Client: The target is a DUF5069 domain-containing protein from unclassified Verrucomicrobiota, possibly just one domain of it: MDENLEKVKLLASDLRDSKEFPRSPRQTLADYVLAARAVDKCRAVLIGWEGEYHSNCPLDQRWLKFAEIDYDDFRSFVATGATDDEIAEWIGDHAKKRPRAEIIAWNNKERDLHLSDLPLELQEYMEDYIQQFIPRNRVVHHWFDVYDLEEERI

The starting design is a 66-residue minibinder: SPRMGNLFAVLVRFVRYVERKNGGKPFSEEEVIEAVKRFYEFMGGDVTPEADELAKEVARELARQN

A model of the two together, with the target as the first chain:
């Protein structure tokens, strides 16, 4: 394993077999929701610790598309063994320049994504999913609730 | 693992759901790939080469189940 991947391994979470989970989709990095989670999955994939998680999945792409960051460029920087602070600086340098208030507004829309905001086909799918897999005593209103409940943060 | 973060498992279940809404007939490989692409588009994501390969894996799993 090269020197950079050894640095990645020191920072990565082991996502195999529910040992650990990627950070919440609600958690920010460089001011963006989803970005901390994307870092965790990217680090894990680089060293074979991704388990059943996928880097550059549709959820990651929501952030990457908003920030206008190419995934391969992002992955290449993470592969250097960069820390969270170094990655946050890199994101700030390479993302589309926006006033911080616009990033906050986008974050709030992402955090507020209700099940009712999903396309109807996904709403029907999620109704059955929640009934089958989420404990009946838990309330699910936001899409990010599903990730946080299943990954044992709430 | 049935977690939403397990994209493969989610896609297998999603395609089965779409099959049921369309009369219950198992999808061909091409129909599975198209359903996976729709899922990516619903999520706001792009259909990447990784998505294409994952869709083929989903199609193989559904064929195995049939």

Where does it sit?

Consultant: Every structure and binding effect here is a computational prediction, with no experimental measurement behind it. In the binder's opening loop, R3 reaches target S18, F21, E150 and E152, while M4 nestles among target M126, Y129, V146 and Y147. Binder helix 1 runs from target H54, C57 and P58 to a helical stretch bearing E124, Y125 and F133. Helix 2 meets target P119, E121, L122, P58 and W143, and the following loop reaches target Q61 and K65. Each variant is compared with the parent, meaning the best design so far, and all mutations are in the binder.

Client: What does M43A, in helix 2, do?

Consultant: It comes out level with the parent in the prediction. Methionine rests against target P58 and W143, and its backbone hydrogen-bonds to target R62. Alanine loses W143 but keeps the rest, which suggests that the long side chain adds little. The starting design remains the parent.

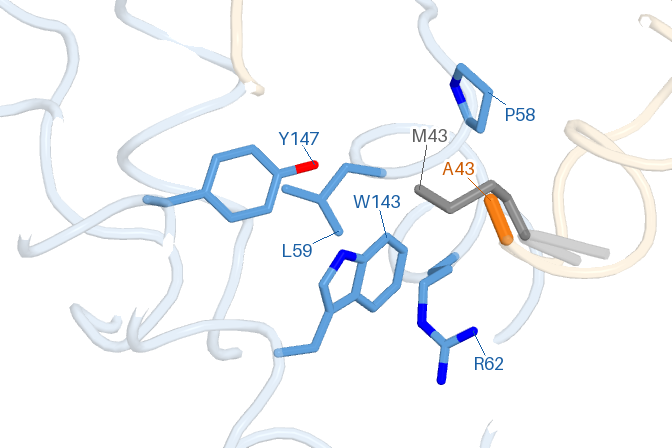
M43A is shown with the old side chain in gray, the new one in orange, and target P58, L59, R62, W143 and Y147 in blue. Dashes in these pictures mark polar contacts in a single prediction; some don't hold up in repeat predictions, and the text doesn't count them.

Client: And V18N, in helix 1?

Consultant: The predicted effect is neutral, so valine stays. Valine only grazes target E121, whereas asparagine forms a hydrogen bond to it. Meanwhile, binder Y17 loses its hydrogen bond to target E124, so the polar contacts are rearranged with no evident net gain.

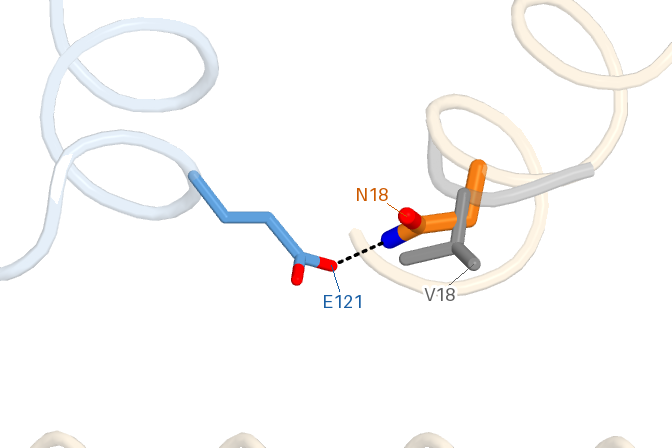
V18N is shown beside target E121.

Client: What about N66Q, at the binder's C-terminus?

Consultant: It ties with the parent in silico and is not kept. Neither amide side chain makes lasting contact with the target. The backbone hydrogen bond from binder V10 to target Y125 disappears, at no apparent cost.

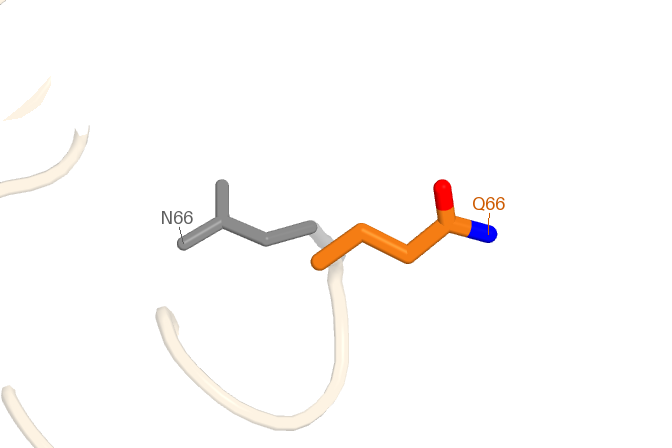
N66Q is shown with no target residue near enough to draw.

Client: How does R3W, in the opening loop, fare?

Consultant: It comes out behind in the prediction. Arginine hydrogen-bonds to target S18 and the E150 backbone, lies against F21 and E150, and forms a salt bridge with E152. Tryptophan instead leans on target Y129, with a hydrogen bond from its own backbone to E150, while binder P2 takes up contact with target F21 and E150. The cost could lie in the lost polar contacts or in accommodating a bulky ring. Arginine stays.

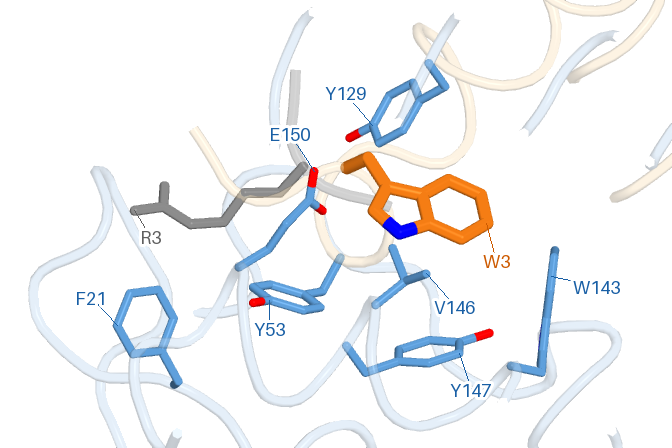
R3W is shown among target residues including F21, Y129 and E150.

Client: What happens with G45W, in the loop after helix 2?

Consultant: The predicted effect is strongly negative, so glycine stays. Glycine just brushes target P58, Q61 and K65, whereas tryptophan presses against P58 and R62. Binder M43 trades target P58 for L118 and L122, binder L7 loses target H54, and binder R13 loses target Y125. Such scattered changes suggest that the large ring shifts how the whole binder sits, and the loop may also need glycine's backbone freedom.

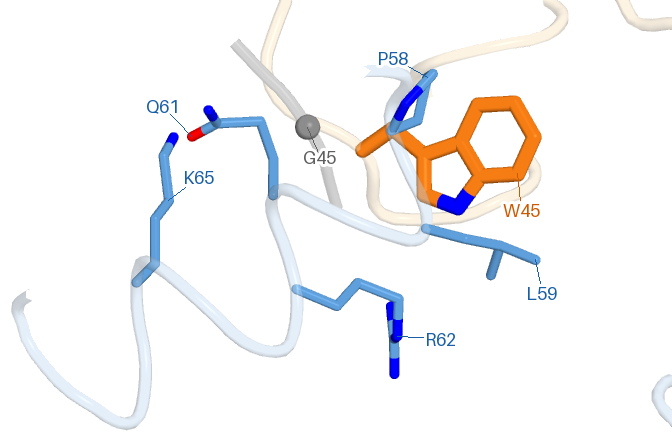
G45W is shown with target P58, L59, Q61, R62 and K65.

Client: And Y17F, in helix 1?

Consultant: This variant outperforms the parent in silico and takes its place. Removing the hydroxyl removes a hydrogen bond to target E124, but the ring still lies against target E124 and Y125. A hydroxyl and a carboxylate must both shed water to pair, so the bond may not repay its cost. The contacts alone do not explain the gain.

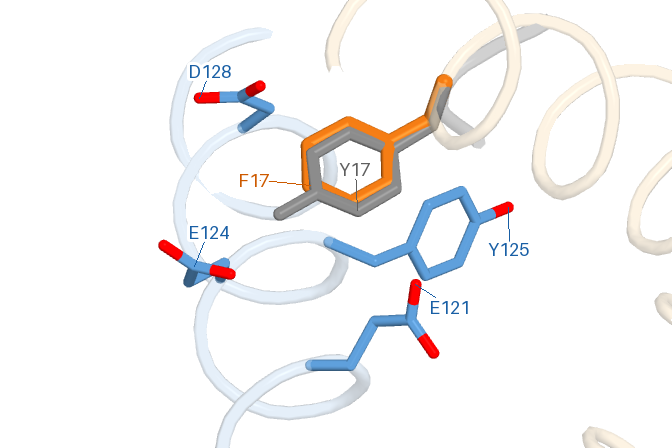
Y17F is shown with target E121, E124, Y125 and D128.

Client: What does R3L do in the opening loop?

Consultant: Affinity is expected to stay about the same, and the parent keeps arginine. Leucine gives up the hydrogen bonds and the salt bridge to target E152, but holds on to target F21 and E150 and adds Y53. Arginine's polar network therefore looks replaceable. Tryptophan's trouble more likely comes from its bulk and its departure from F21 than from the missing charge.

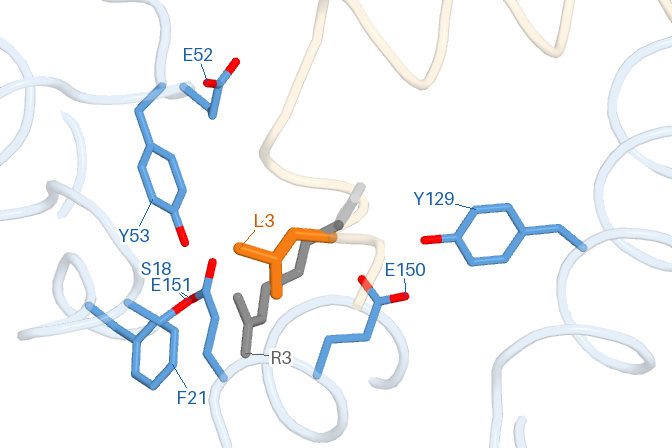
R3L is shown among target residues including S18, F21, Y53 and E150.

Client: How about L7F, early in helix 1?

Consultant: That mutation is expected to reduce affinity and is dropped. Leucine and phenylalanine both touch target H54, C57 and P58, so the contacts offer no clear explanation. Possibly a larger, flat ring fits this surface less well than a branched aliphatic chain.

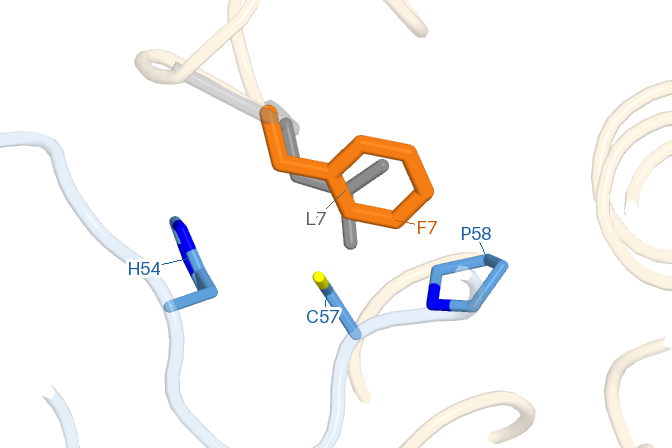
L7F is shown against target H54, C57 and P58.

Client: And F42L, in helix 2?

Consultant: It comes out ahead in the prediction, so the parent now carries Y17F/F42L. Leucine meets target P119, E121 and L122, just as phenylalanine does. Elsewhere, binder K21 gains a salt bridge with target E121, while binder M4 loses target W143 and binder F39 loses target L122. One reading is that removing the rigid ring lets the helices settle more comfortably around E121.

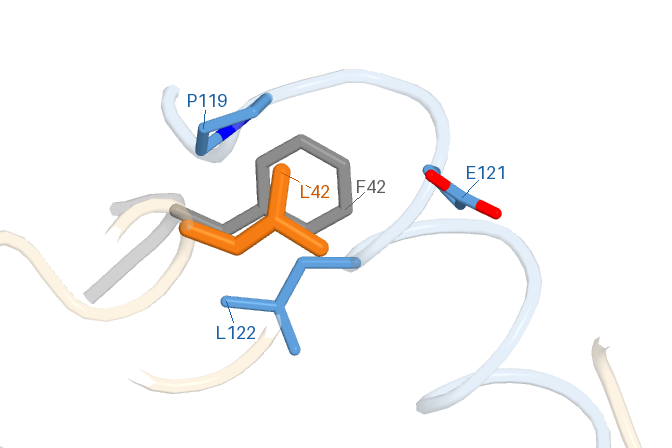
F42L is shown with target P119, E121 and L122.

Client: What if F17Y puts tyrosine back into helix 1?

Consultant: The predicted effect is negative, and phenylalanine stays. Tyrosine keeps the contacts with target E124 and Y125, restores the hydrogen bond to E124 and also touches E121, while binder K21 loses its salt bridge to that glutamate. The predictions thus disfavor the hydroxyl with either phenylalanine or leucine at binder position 42, despite the hydrogen bond it offers.

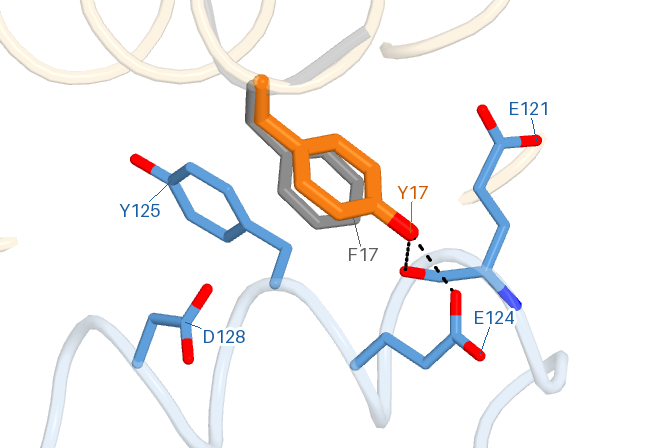
F17Y is shown with target E121, E124, Y125 and D128.

Client: What does L54M do in helix 3?

Consultant: The prediction is essentially unchanged, so leucine stays. Both side chains rest on target H54, which seems to accept either of these similarly sized hydrophobic partners.

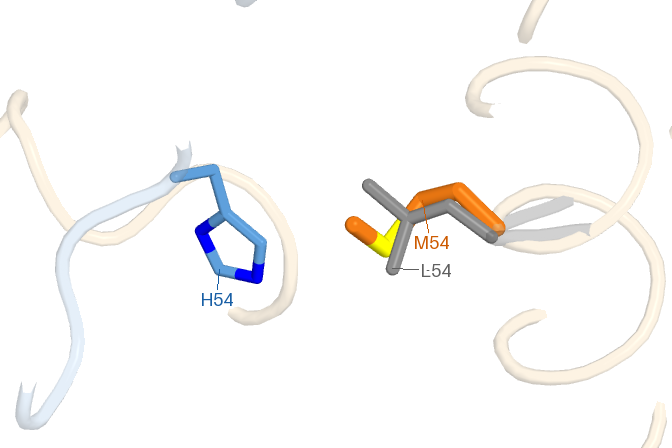
L54M is shown beside target H54.

Client: And F14Y, in helix 1?

Consultant: It matches the parent in silico and is not carried forward. The ring stays on target Y125, and tyrosine adds packing and a hydrogen bond with target E121. Binder K21 loses its salt bridge to E121, so the glutamate may simply be exchanging one partner for another.

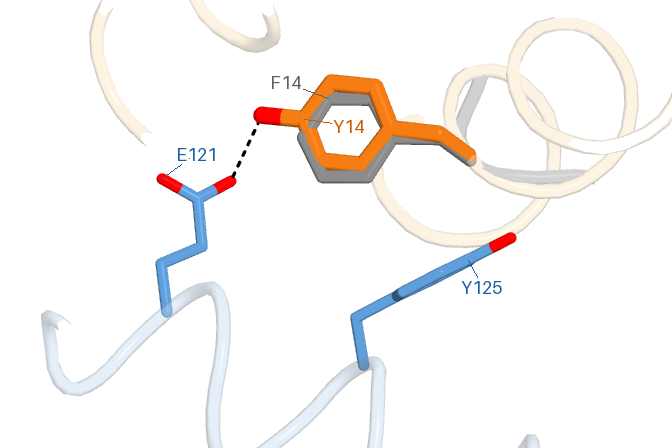
F14Y is shown with target E121 and Y125.

Client: How does D46H fare, in the loop after helix 2?

Consultant: No real change in affinity is expected, and aspartate stays. In the parent, it lies against target K65 and forms a salt bridge with it. Histidine instead contacts target Q61 and makes a backbone hydrogen bond there. Either the new contacts compensate or the salt bridge is worth little, as is common for charge pairs open to water.

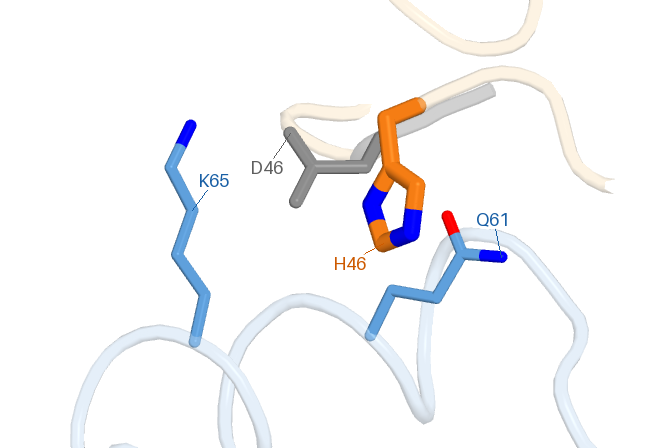
D46H is shown with target Q61 and K65.

Client: What about F17M, in helix 1?

Consultant: The two come out even in the prediction, so the parent keeps phenylalanine. Methionine preserves the contacts with target E124 and Y125 and adds E121. Binder F14 also reaches target E121, and binder P2 gains a backbone hydrogen bond to target Y129. Position 17 appears to suit a nonpolar side chain, whether or not it is aromatic.

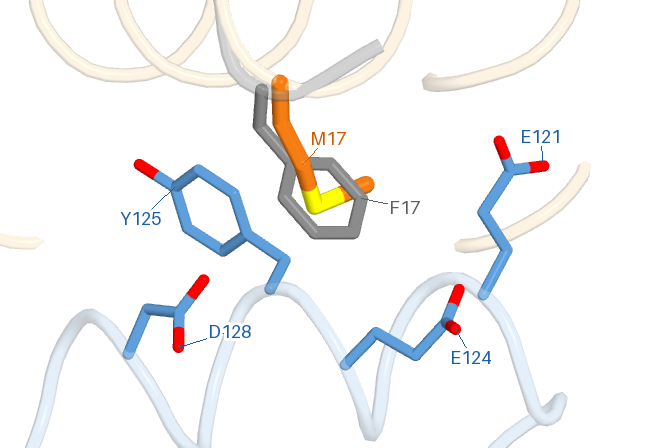
F17M is shown with target E121, E124, Y125 and D128.

Client: And L42Q, in helix 2?

Consultant: Its predicted effect is neutral, and leucine stays. Glutamine still touches target P119 and L122, and hydrogen-bonds to E121 as binder K21 loses its salt bridge there. Binder M4, F14 and F39 gain contacts with target W143, E121 and L122, respectively. A polar residue is evidently tolerated, and the K21 bridge is unlikely to be the whole reason for leucine's advantage over phenylalanine.

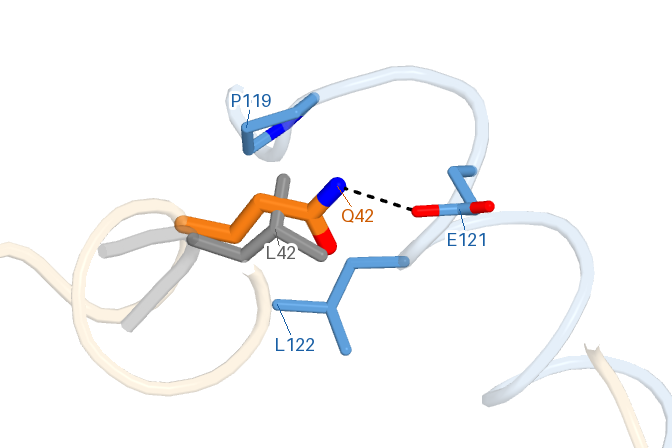
L42Q is shown with target P119, E121 and L122.

Client: What does L42M do at the same position?

Consultant: It performs on a par with the parent in silico and is not adopted. Methionine keeps leucine's contacts with target P119, E121 and L122, while binder F14 picks up target E121 and binder F39 regains target L122. With leucine, glutamine and methionine all comparable, the preference seems to be for a medium-sized, nonaromatic side chain.

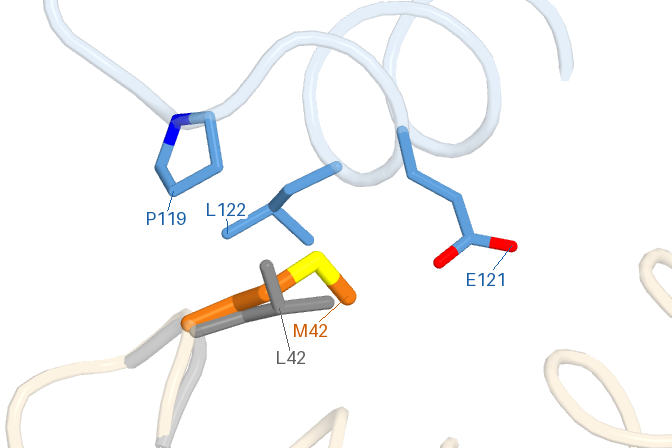
L42M is shown with target P119, E121 and L122.

Client: How about R13L, in helix 1?

Consultant: It is expected to enhance affinity, and the variant becomes the parent. Arginine lies along target Y125 and F133 and hydrogen-bonds to Q132. Leucine gives up that bond, keeps both aromatic contacts and adds target Y129. A nonpolar side chain plausibly suits this cluster of rings better than a charged one that is costly to pull from water. Binder R20 also gains a salt bridge with target D128, and binder F39 meets target Y125, either of which may contribute.

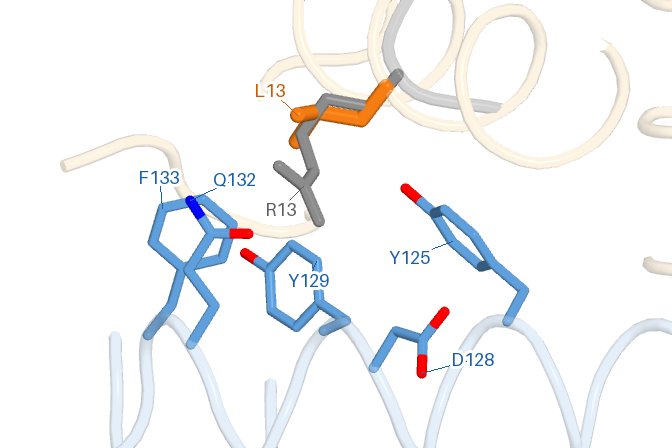
R13L is shown with target Y125, D128, Y129, Q132 and F133.

Client: Which design is best overall?

Consultant: R13L/Y17F/F42L comes out far ahead of the starting design in the prediction, and its interface is modelled with confidence. Its sequence is: SPRMGNLFAVLVLFVRFVERKNGGKPFSEEEVIEAVKRFYELMGGDVTPEADELAKEVARELARQN

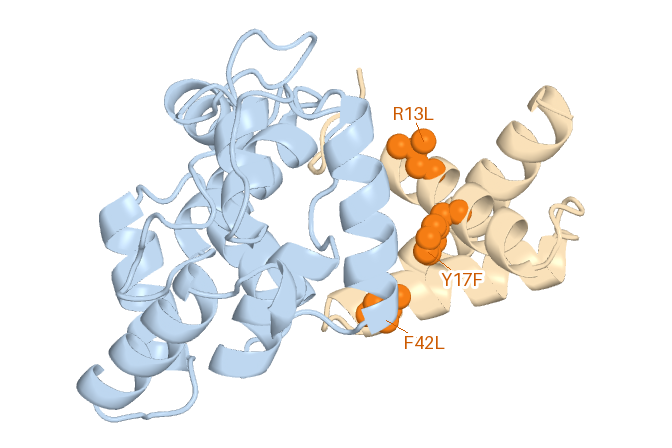
The whole final complex is shown with the target in pale blue, the binder in pale orange and the side chains of R13L/Y17F/F42L as orange spheres.

Client: So what does this target want from a binder?

Consultant: The predictions favor a nonpolar face on helix 1 against target Y125, Y129 and F133. That means leucine at binder position 13, phenylalanine or methionine at 17, and either phenylalanine or tyrosine at 14. They favor leucine over phenylalanine at binder position 7, against target H54, C57 and P58, and a medium-sized, nonaromatic residue at 42, beside target P119 and E121. At binder position 3, arginine and leucine both keep contact with target F21 and do about equally well.

In the final model, binder M4 sits among target M126, Y129, V146 and Y147, and binder R20, K21 and R38 pair with the target's acidic E121, E124 and D128, although no variant changes those binder positions. Positions 18, 43, 46, 54 and 66 of the binder each tolerate the one mutation examined.

The predictions argue against tryptophan at binder position 3, phenylalanine at 7 or 42, tyrosine at 17 and, above all, tryptophan in place of G45. Across these variants, they favor side chains of fitting size and nonpolar contact over added hydrogen bonds to the target's glutamates.